The target was the small subunit of exodeoxyribonuclease 7 from Eubacteriales: MAEKKTKTIEENMIRLNEINNLMGDSSIKLEESFKLYKEGVELVEKCKKQLADVEKQIVILEEQGNKNE

The starting binder was a nanobody of 121 residues: QVQLQESGGGLVQAGGSLRLSCAASRSISSFNFMNWYRQPPGMQRELVATIVSSGGTDYADSVKGRFTISRDRARNTVYLQMNSLKPEDTGVYYCNALGLSVAALGILDYWGQGTQVTVSS

Modelled complex:
């Protein structure tokens, strides 16, 4: 198995969009839909955490900019 | 928030039929799955029927051929037609809406309050 230790938010969002499209496919089997949904839930949690970290950095930069004015 | 409201439960003789309804307060097209679960007395909640957003359906083996899930997108309502009812179909039936909101990075997982179905022998 050659699994990446960390994926970027962009990579995770790409997979999330792929999952969403696959789940909407009329030919997909129900069992596969549940498997994709479970993966999607995990990715949503990962992306939310990654986004929260980015938002923290934006707030820090805004605070630094205001102090320099 | 989404509200799910079940109706149509009751007491019925074995061999009878009931039609359950689940009215949603927003578009049911927003969800990847609309599900019916049931909780028999003293048992864990179990999946009975599923309709996916693409229109595919599936059923627990115990209800195949007797139960039919369907939907009316215009009325935001999901149905469970239950025919040839058996005493073992007795339980509280719950409507459930599941989905991923990629745009909102959120999990949609809503449940109704349940409707009692009692099948007498």
């Amino acid at each position: 198995m050659a699994e990446k230790k960390t994926k970027t938010i962009e990579e995770n969002m790409i997979r999330l969009n792929e999952i969403n499209n696959l789940m909407g496919d009329s030919s997909i089997k129900l069992e596969e839909s549940f498997k994709l949904y479970k993966e999607g839930v995990e990715l949503v949690e990962k992306c939310k955490k990654q986004l929260a970290d980015v938002e923290k950095q934006i707030v820090i930069l805004e605070e630094q900019g205001n102090k320099n004015e | 928030q989404v509200q799910l409201q079940e109706s149509g439960g009751g007491l019925v003789q074995a061999g009878g039929s009931l039609r359950l309804s689940c009215a949603a307060s927003r578009s049911i097209s927003s969800f990847n799955f609309m599900n019916w679960y049931r909780q028999p007395p003293g048992m864990q909640r179990e999946l009975v029927a599923t309709i996916v957003s693409s229109g595919g359906t599936d059923y627990a083996d115990s209800v195949k051929g007797r139960f039919t899930i369907s939907r009316d997108r215009a009325r935001n309502t999901v149905y469970l037609q239950m025919n040839s009812l058996k005493p073992e179909d007795t339980g509280v039936y719950y409507c459930n809406a599941l989905g991923l909101s990629v745009a909102a990075l959120g999990i949609l997982d809503y449940w109704g309050q349940g409707t009692q179905v009692t099948v007498s022998s």

The site was a largely helical, hydrophobic surface. The nanobody's CDR1 placed Phe33 among target Met23, Ser33, Phe34 and Tyr37, while CDR2 lay against target Leu30 and the neighbouring loop. CDR3 spread aliphatic side chains across the helices, with Leu100 resting on target Tyr37, Gly40 and Val41. Residues are numbered sequentially along each chain, not by an antibody scheme.

All structures and mutational effects were determined by computation, not by experiment. Each mutant was made from, and compared with, the best design so far, called the template.

The L100Y mutation was flagged for a possible loss of affinity. The leucine had covered target Tyr37, Gly40 and Val41, where the glycine's lack of a side chain presumably left a shallow hollow. No reliable pose emerged for the mutant, so a poor fit of the larger, more polar tyrosine could only be conjectured.

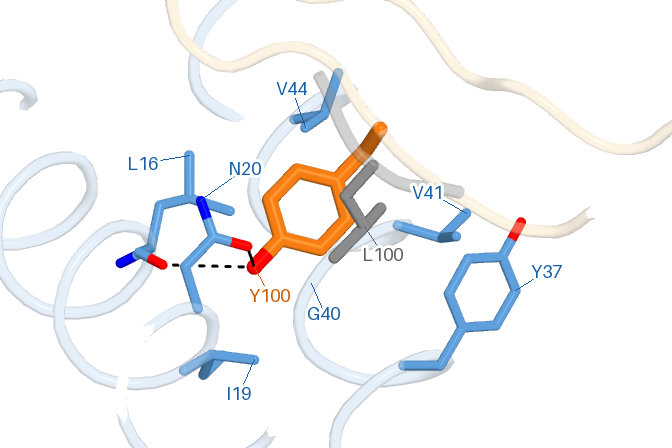
L100Y near target Tyr37, Gly40 and Val41, with the old side chain in gray, the new one in orange and target residues in blue. The close-ups each come from a single predicted structure, whose polar contacts are dashed; the text counts only contacts that most of the models share.

With L100I and L105E in place, the target was predicted to be engaged far less well than by the template. Binder Leu105 had lain against target Met13, Cys47 and Lys48. The pair brought a charge to that position and a β-branch to position 100, but the complex could not be modelled with confidence, and the loss could not be assigned to either.

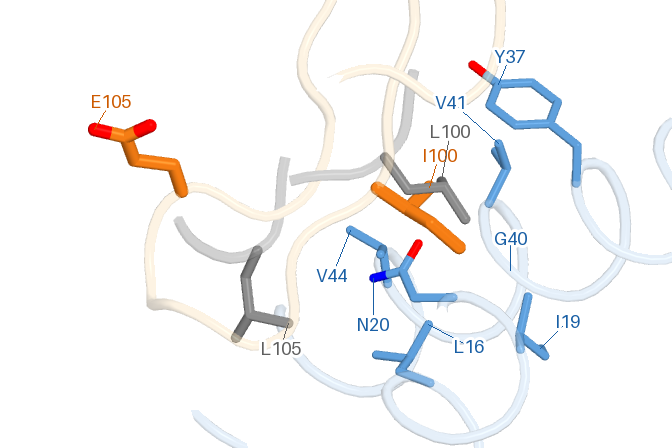
The L100I and L105E mutant, with target Leu16, Tyr37, Gly40 and Val44.

The V52P and I107V double mutant was expected to bind more avidly than the template, and replaced it. Binder Val52 had only grazed target Leu30, whereas proline packed against it, and the shortened Val107 still reached target Val41 and Val44. The backbone of binder Leu100 gained a hydrogen bond to target Asn20, while binder Val102 moved from that asparagine to target Asn17. Binder Phe33 and Ser54 lost their packing against target Met23 and Ser26, respectively. Either mutation could have supplied the net gain.

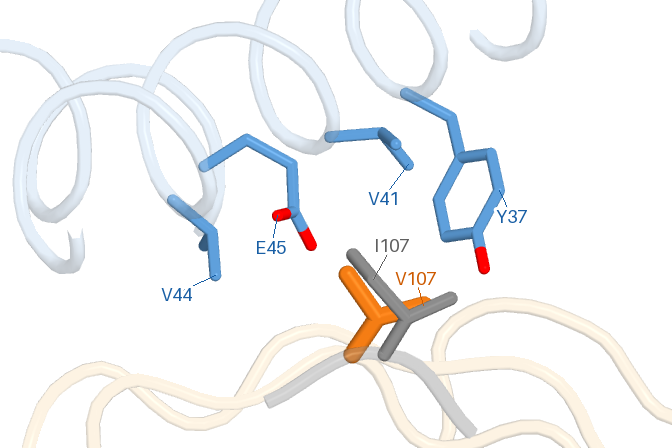
I107V beside target Tyr37, Val41, Val44 and Glu45.

For the S54G mutant, the computed strength of binding grew, and the glycine was carried forward. The serine had merely skirted target Met23 and the loop that follows it. Glycine formed a main-chain hydrogen bond with the Met23 backbone, and binder Phe33 regained its contact with that methionine, although binder Leu98 drew away from target Tyr37. Removing the side chain probably let the two backbones approach in a geometry that larger residues resisted.

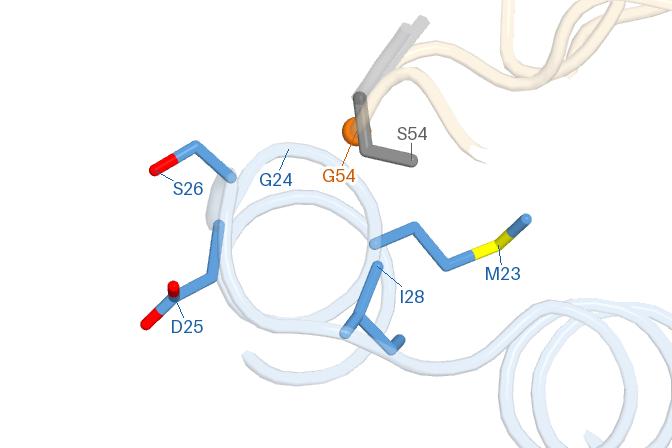
S54G beside target Met23, Gly24, Asp25, Ser26 and Ile28.

Predicted binding by the L98A and L100Q mutant trailed far behind that of the template. Binder position 98 was marginal to target Tyr37 both before and after. Gln100 hydrogen-bonded to target Asn20 and stayed over Gly40 but gave up the leucine's packing on Tyr37 and Val41, and binder Val107 parted from target Val44. The loss of nonpolar contact was a plausible cause, though the mutations were not tested separately.

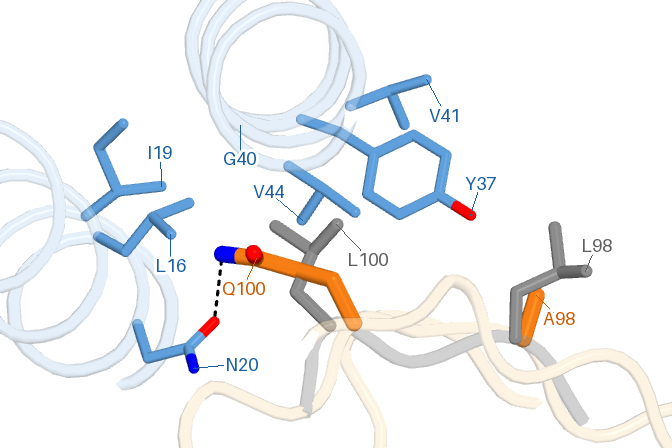
The L98A and L100Q mutant, with target Asn20, Tyr37, Gly40 and Val41.

In mutant N32D, modelled binding was greatly diminished. Binder Asn32 had hydrogen-bonded to target Asn20 while lying against Met23 and Tyr37. Aspartate kept the packing but not the bond, and the link from the binder's Leu100 backbone to Asn20 also disappeared. Since the two side chains are nearly alike in shape, the likely cost lay in exchanging a neutral hydrogen-bond donor for a charge beside nonpolar groups.

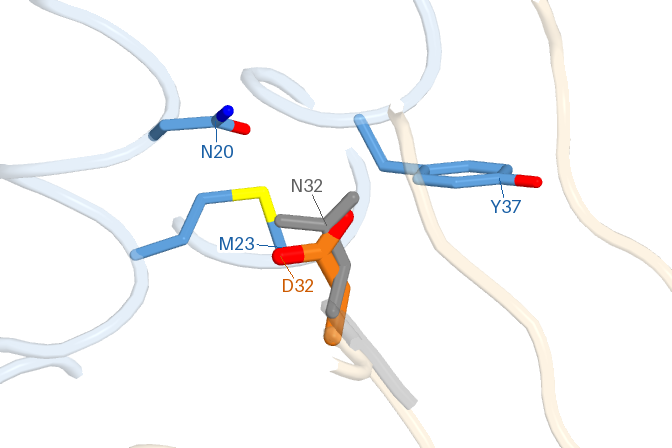
N32D with target Asn20, Met23 and Tyr37.

The combination of F33Y and V107E was flagged for a possible drop in affinity. Tyr33 stayed against target Met23, Phe34 and Tyr37, and added hydrogen bonds to target Ser33 and to the backbone of Ser33 and Phe34. Glu107 left target Val41 and Val44 to pack and hydrogen-bond with Tyr37. The new bonds may not have repaid the cost of stripping water from polar groups and uncovering the valines, but each mutation's share was unresolved.

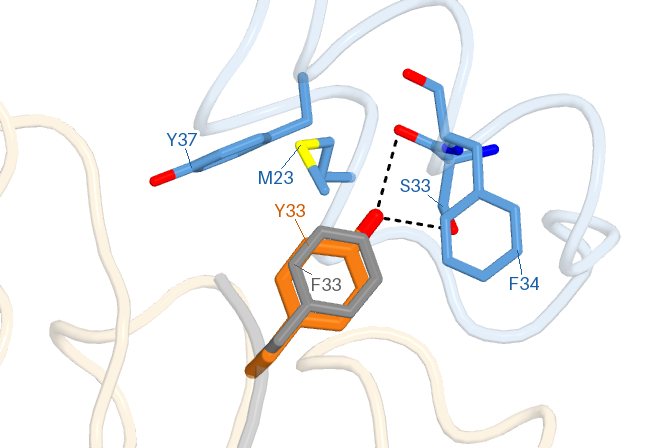
F33Y among target Met23, Ser33, Phe34 and Tyr37.

With F33D in place, predicted engagement of the target was far poorer than with the template. The phenyl ring had been seated among target Met23, Ser33, Phe34 and Tyr37, and the mutant gave no dependable pose. A short carboxylate would presumably leave much of this aromatic and sulfur-lined space empty and find no countercharge there.

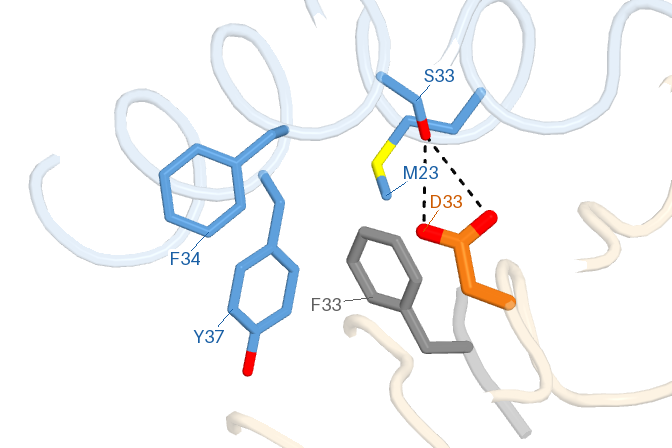
F33D among target Met23, Ser33, Phe34 and Tyr37.

The L100F mutant was expected to bind less avidly than the template. The ring retained target Tyr37 and Gly40 and extended to Leu16, Ile19, Asn20 and Val44. However, it lost target Val41 and the backbone hydrogen bond to Asn20, and binder Val107 no longer packed on target Val44. The broader footprint apparently came at the price of disturbing the CDR3 loop, consistent with the earlier result for tyrosine.

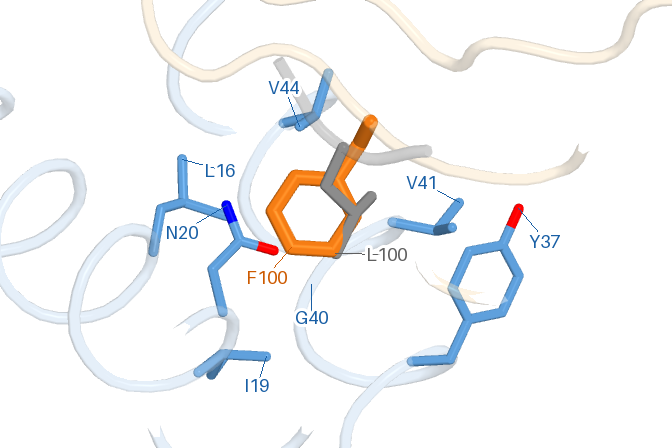
L100F with target Leu16, Ile19, Asn20, Tyr37, Val41 and Val44.

For the F33K and L100Q mutant, the computed strength of binding shrank sharply. Both original residues had pressed nonpolar surface against target Tyr37 and its neighbours, and both replacements were polar. Their new contacts could not be established with confidence, but the result agreed with the earlier losses in mutants carrying a charge at position 33 or glutamine at 100.

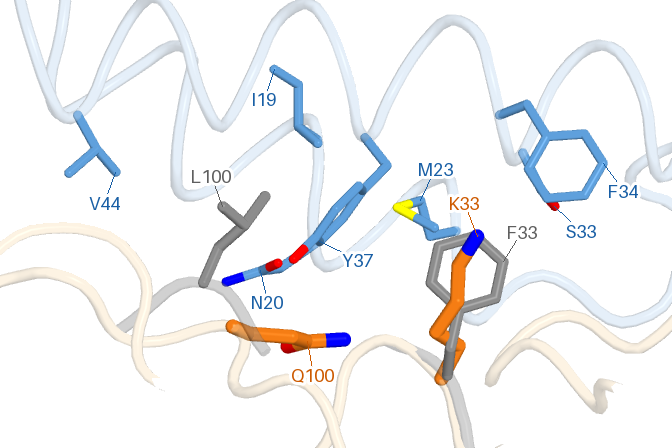
The F33K and L100Q mutant laid onto the template's pose, with target Asn20, Met23, Phe34 and Tyr37.

Modelled binding by the F33L and G54S mutant fell far short of the template's. Leu33 reached target Met23 and Phe34 but no longer Ser33 or Tyr37. Ser54 leaned on target Ser26 in place of the backbone bond to Met23, and binder Leu100 lost its bond to target Asn20. New packing, including that of binder Thr50 on target Leu30 and Phe34, did not compensate. Reversing S54G probably explained part of the loss, and the smaller residue at 33 may have added to it.

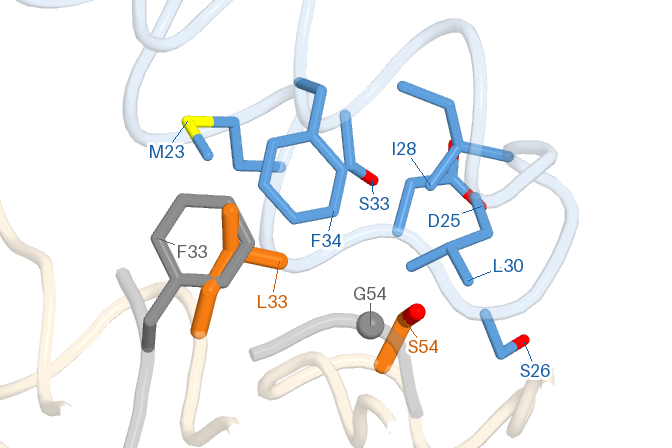
The F33L and G54S mutant, with target Met23, Ser26, Leu30 and Phe34.

In the mutant carrying G54T and T57Y, predicted binding was much weakened. Binder position 57 made no lasting contact with the target as either residue. Thr54 touched target Gly24, but the hydrogen bonds from binder positions 53 and 54 to the target's Met23 backbone were gone, as was that from binder Leu100 to target Asn20. A branched side chain may have held CDR2 away, although an indirect effect of Tyr57 could not be excluded.

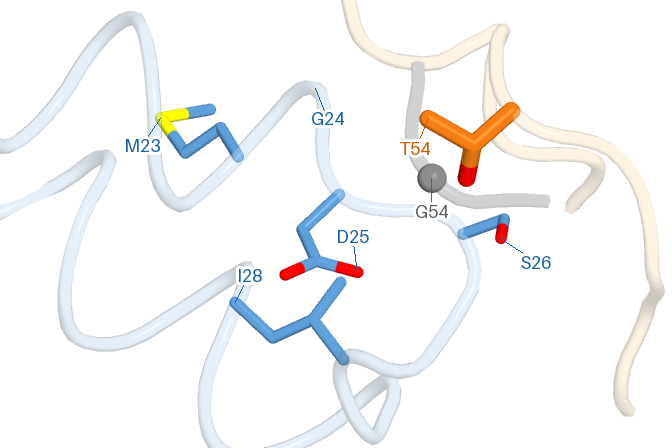
G54T beside target Met23, Gly24, Asp25, Ser26 and Ile28.

The pairing of G56A and G106R was flagged for a possible gain in affinity, and this mutant became the template. Binder Gly56 had scarcely reached target Leu30, and the alanine methyl group now packed against it. Position 106 remained at the fringe of target Val44, while binder Leu98 returned to target Tyr37. Closing a small hydrophobic gap was the most visible explanation, but the arginine might also have contributed.

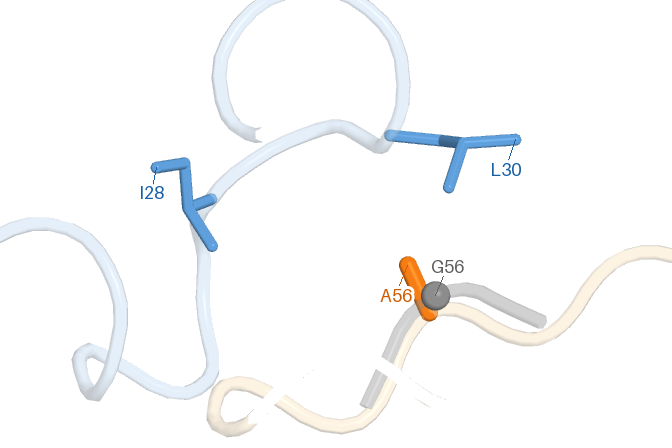
G56A beside target Ile28 and Leu30.

With P52I and G54S in place, the target was predicted to be held less well than by the new template. Binder Pro52 had contacted target Leu30 and Ser33, whereas isoleucine contacted Ile28 and Leu30. Ser54 exchanged the bond to target Met23 for one to the Ile28 backbone and packed on Ser26. Binder Asn32 lost its hold on target Asn20 and Tyr37, and binder Phe33 left target Met23, suggesting that a shift in CDR2 had spread to CDR1.

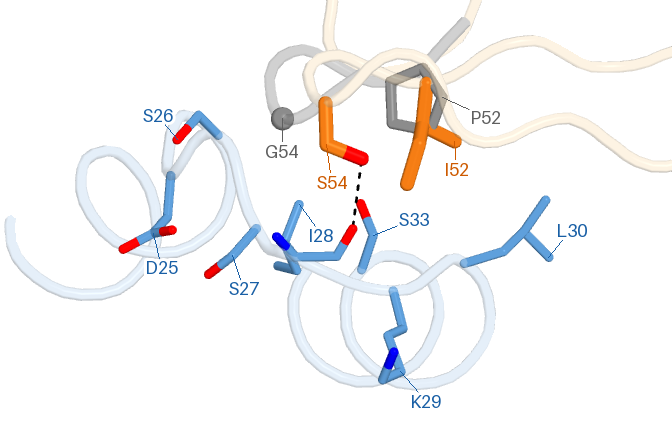
The P52I and G54S mutant, with target Ser26, Ile28, Leu30 and Ser33.

The N32F mutant was expected to bind less tightly than the template. The ring packed against target Asn20, Met23 and Tyr37 but could not reproduce the amide's hydrogen bond to Asn20, and the binder's Leu100 backbone lost its bond as well. Binder Ala56 and Val102 slipped from target Leu30 and Met13, respectively, while binder Leu105 gained target Leu51. Hydrophobic bulk appeared to be an inadequate substitute for a well-placed amide.

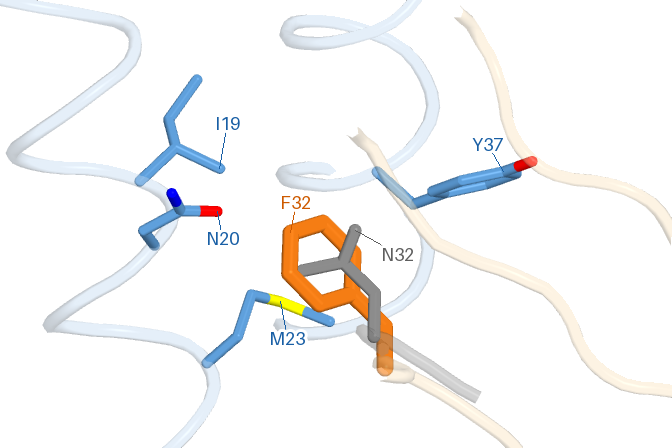
N32F with target Ile19, Asn20, Met23 and Tyr37.

For the L98M mutant, the computed strength of binding persisted at about the same level, and the template kept its leucine. Both residues lay against target Tyr37, and no other contact changed. This position seemed to be served equally by either nonpolar side chain of similar size.

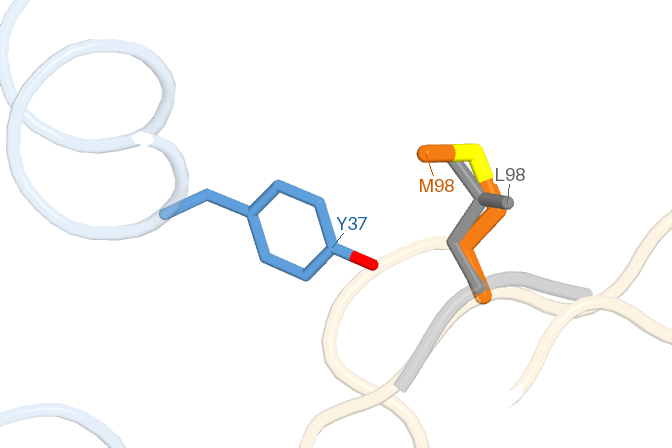
L98M beside target Tyr37.

Predicted binding by the F33V and G54Y mutant lagged far behind that of the template. Valine removed the ring that had met target Phe34 and Tyr37, and tyrosine added bulk where glycine had bonded to the target's Met23 backbone. With no trustworthy pose, a cavity at one position and crowding at the other remained inferences.

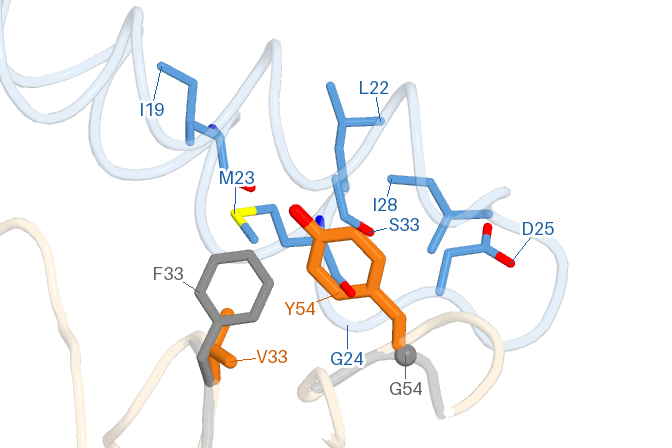
The F33V and G54Y mutant laid onto the template's pose, with target Met23, Gly24, Ile28 and Ser33.

In the mutant carrying A56L and L100F, modelled binding was severely reduced. Despite its greater length, Leu56 only brushed target Ile28 and Leu30, losing the alanine's snug contact. Phe100 again spread toward target Leu16 and Ile19 at the expense of Val41 and the bond to Asn20. The loss exceeded that for L100F alone, hinting that leucine fitted position 56 poorly, although the templates differed.

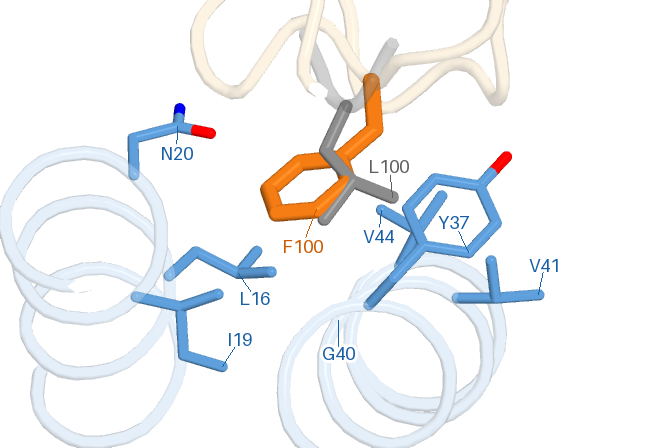
L100F with target Leu16, Ile19, Asn20, Tyr37, Gly40 and Val41.

The N32D mutation, repeated on the template containing Ala56 and Arg106, was flagged for a large predicted loss of affinity. Aspartate kept only target Met23, losing the hydrogen bond to Asn20 and the packing on Tyr37, and binder Thr50 replaced Ala56 against target Leu30. The binder's Leu100 backbone bond survived this time, which pointed to the missing amide or the added charge as the common cause.

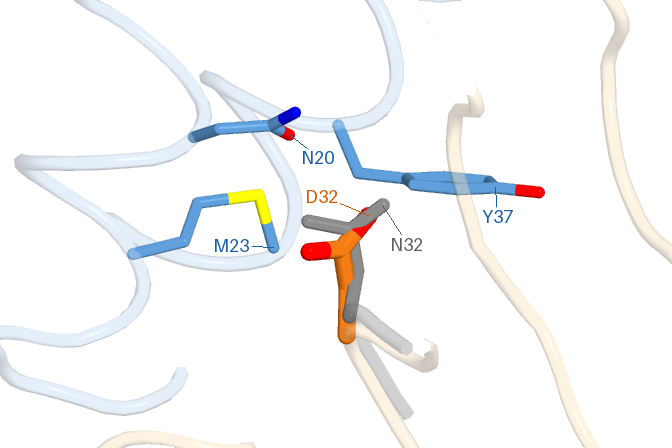
N32D beside target Asn20, Met23 and Tyr37.

The best design carried V52P, S54G, G56A, G106R and I107V. Its interface was modelled with confidence, and it was predicted to bind far better than the starting nanobody.

Its sequence was: QVQLQESGGGLVQAGGSLRLSCAASRSISSFNFMNWYRQPPGMQRELVATIPSGGATDYADSVKGRFTISRDRARNTVYLQMNSLKPEDTGVYYCNALGLSVAALRVLDYWGQGTQVTVSS

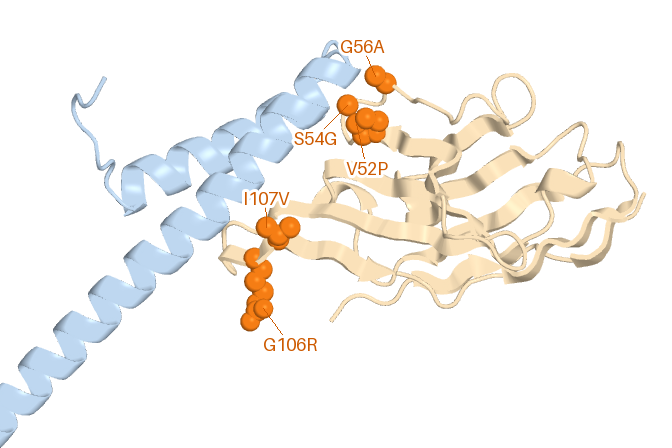
The whole final complex, with the target in pale blue, the binder in pale orange and side chains that differ from the start as orange spheres.

The predictions favored a binder with closely fitted hydrophobic anchors around target Tyr37: phenylalanine at position 33, reaching target Met23 and Phe34, and leucine at 100, over target Gly40 and Val41. Aliphatic residues at binder positions 98, 102, 105 and 107 extended this surface along the helices, with methionine tolerated at 98. The preferred polar contacts were neutral, with the binder's Asn32 amide and Leu100 backbone both bonding to target Asn20. In CDR2, glycine at 54 joined Ser53 in bonding to the backbone of target Met23, and compact Pro52 and Ala56 covered target Leu30, though each of these last two arrived with a second mutation.

The predictions disfavored aspartate at binder positions 32 and 33, an aromatic ring at 32 or 100, and serine at 54. On the less direct evidence of double mutants, they also argued against other replacements for Phe33 or Leu100, larger residues at 52, 54 and 56, and glutamate at 105 or 107. Extra contacts were generally a poor bargain when they displaced the hydrogen bonds to target Asn20 and Met23.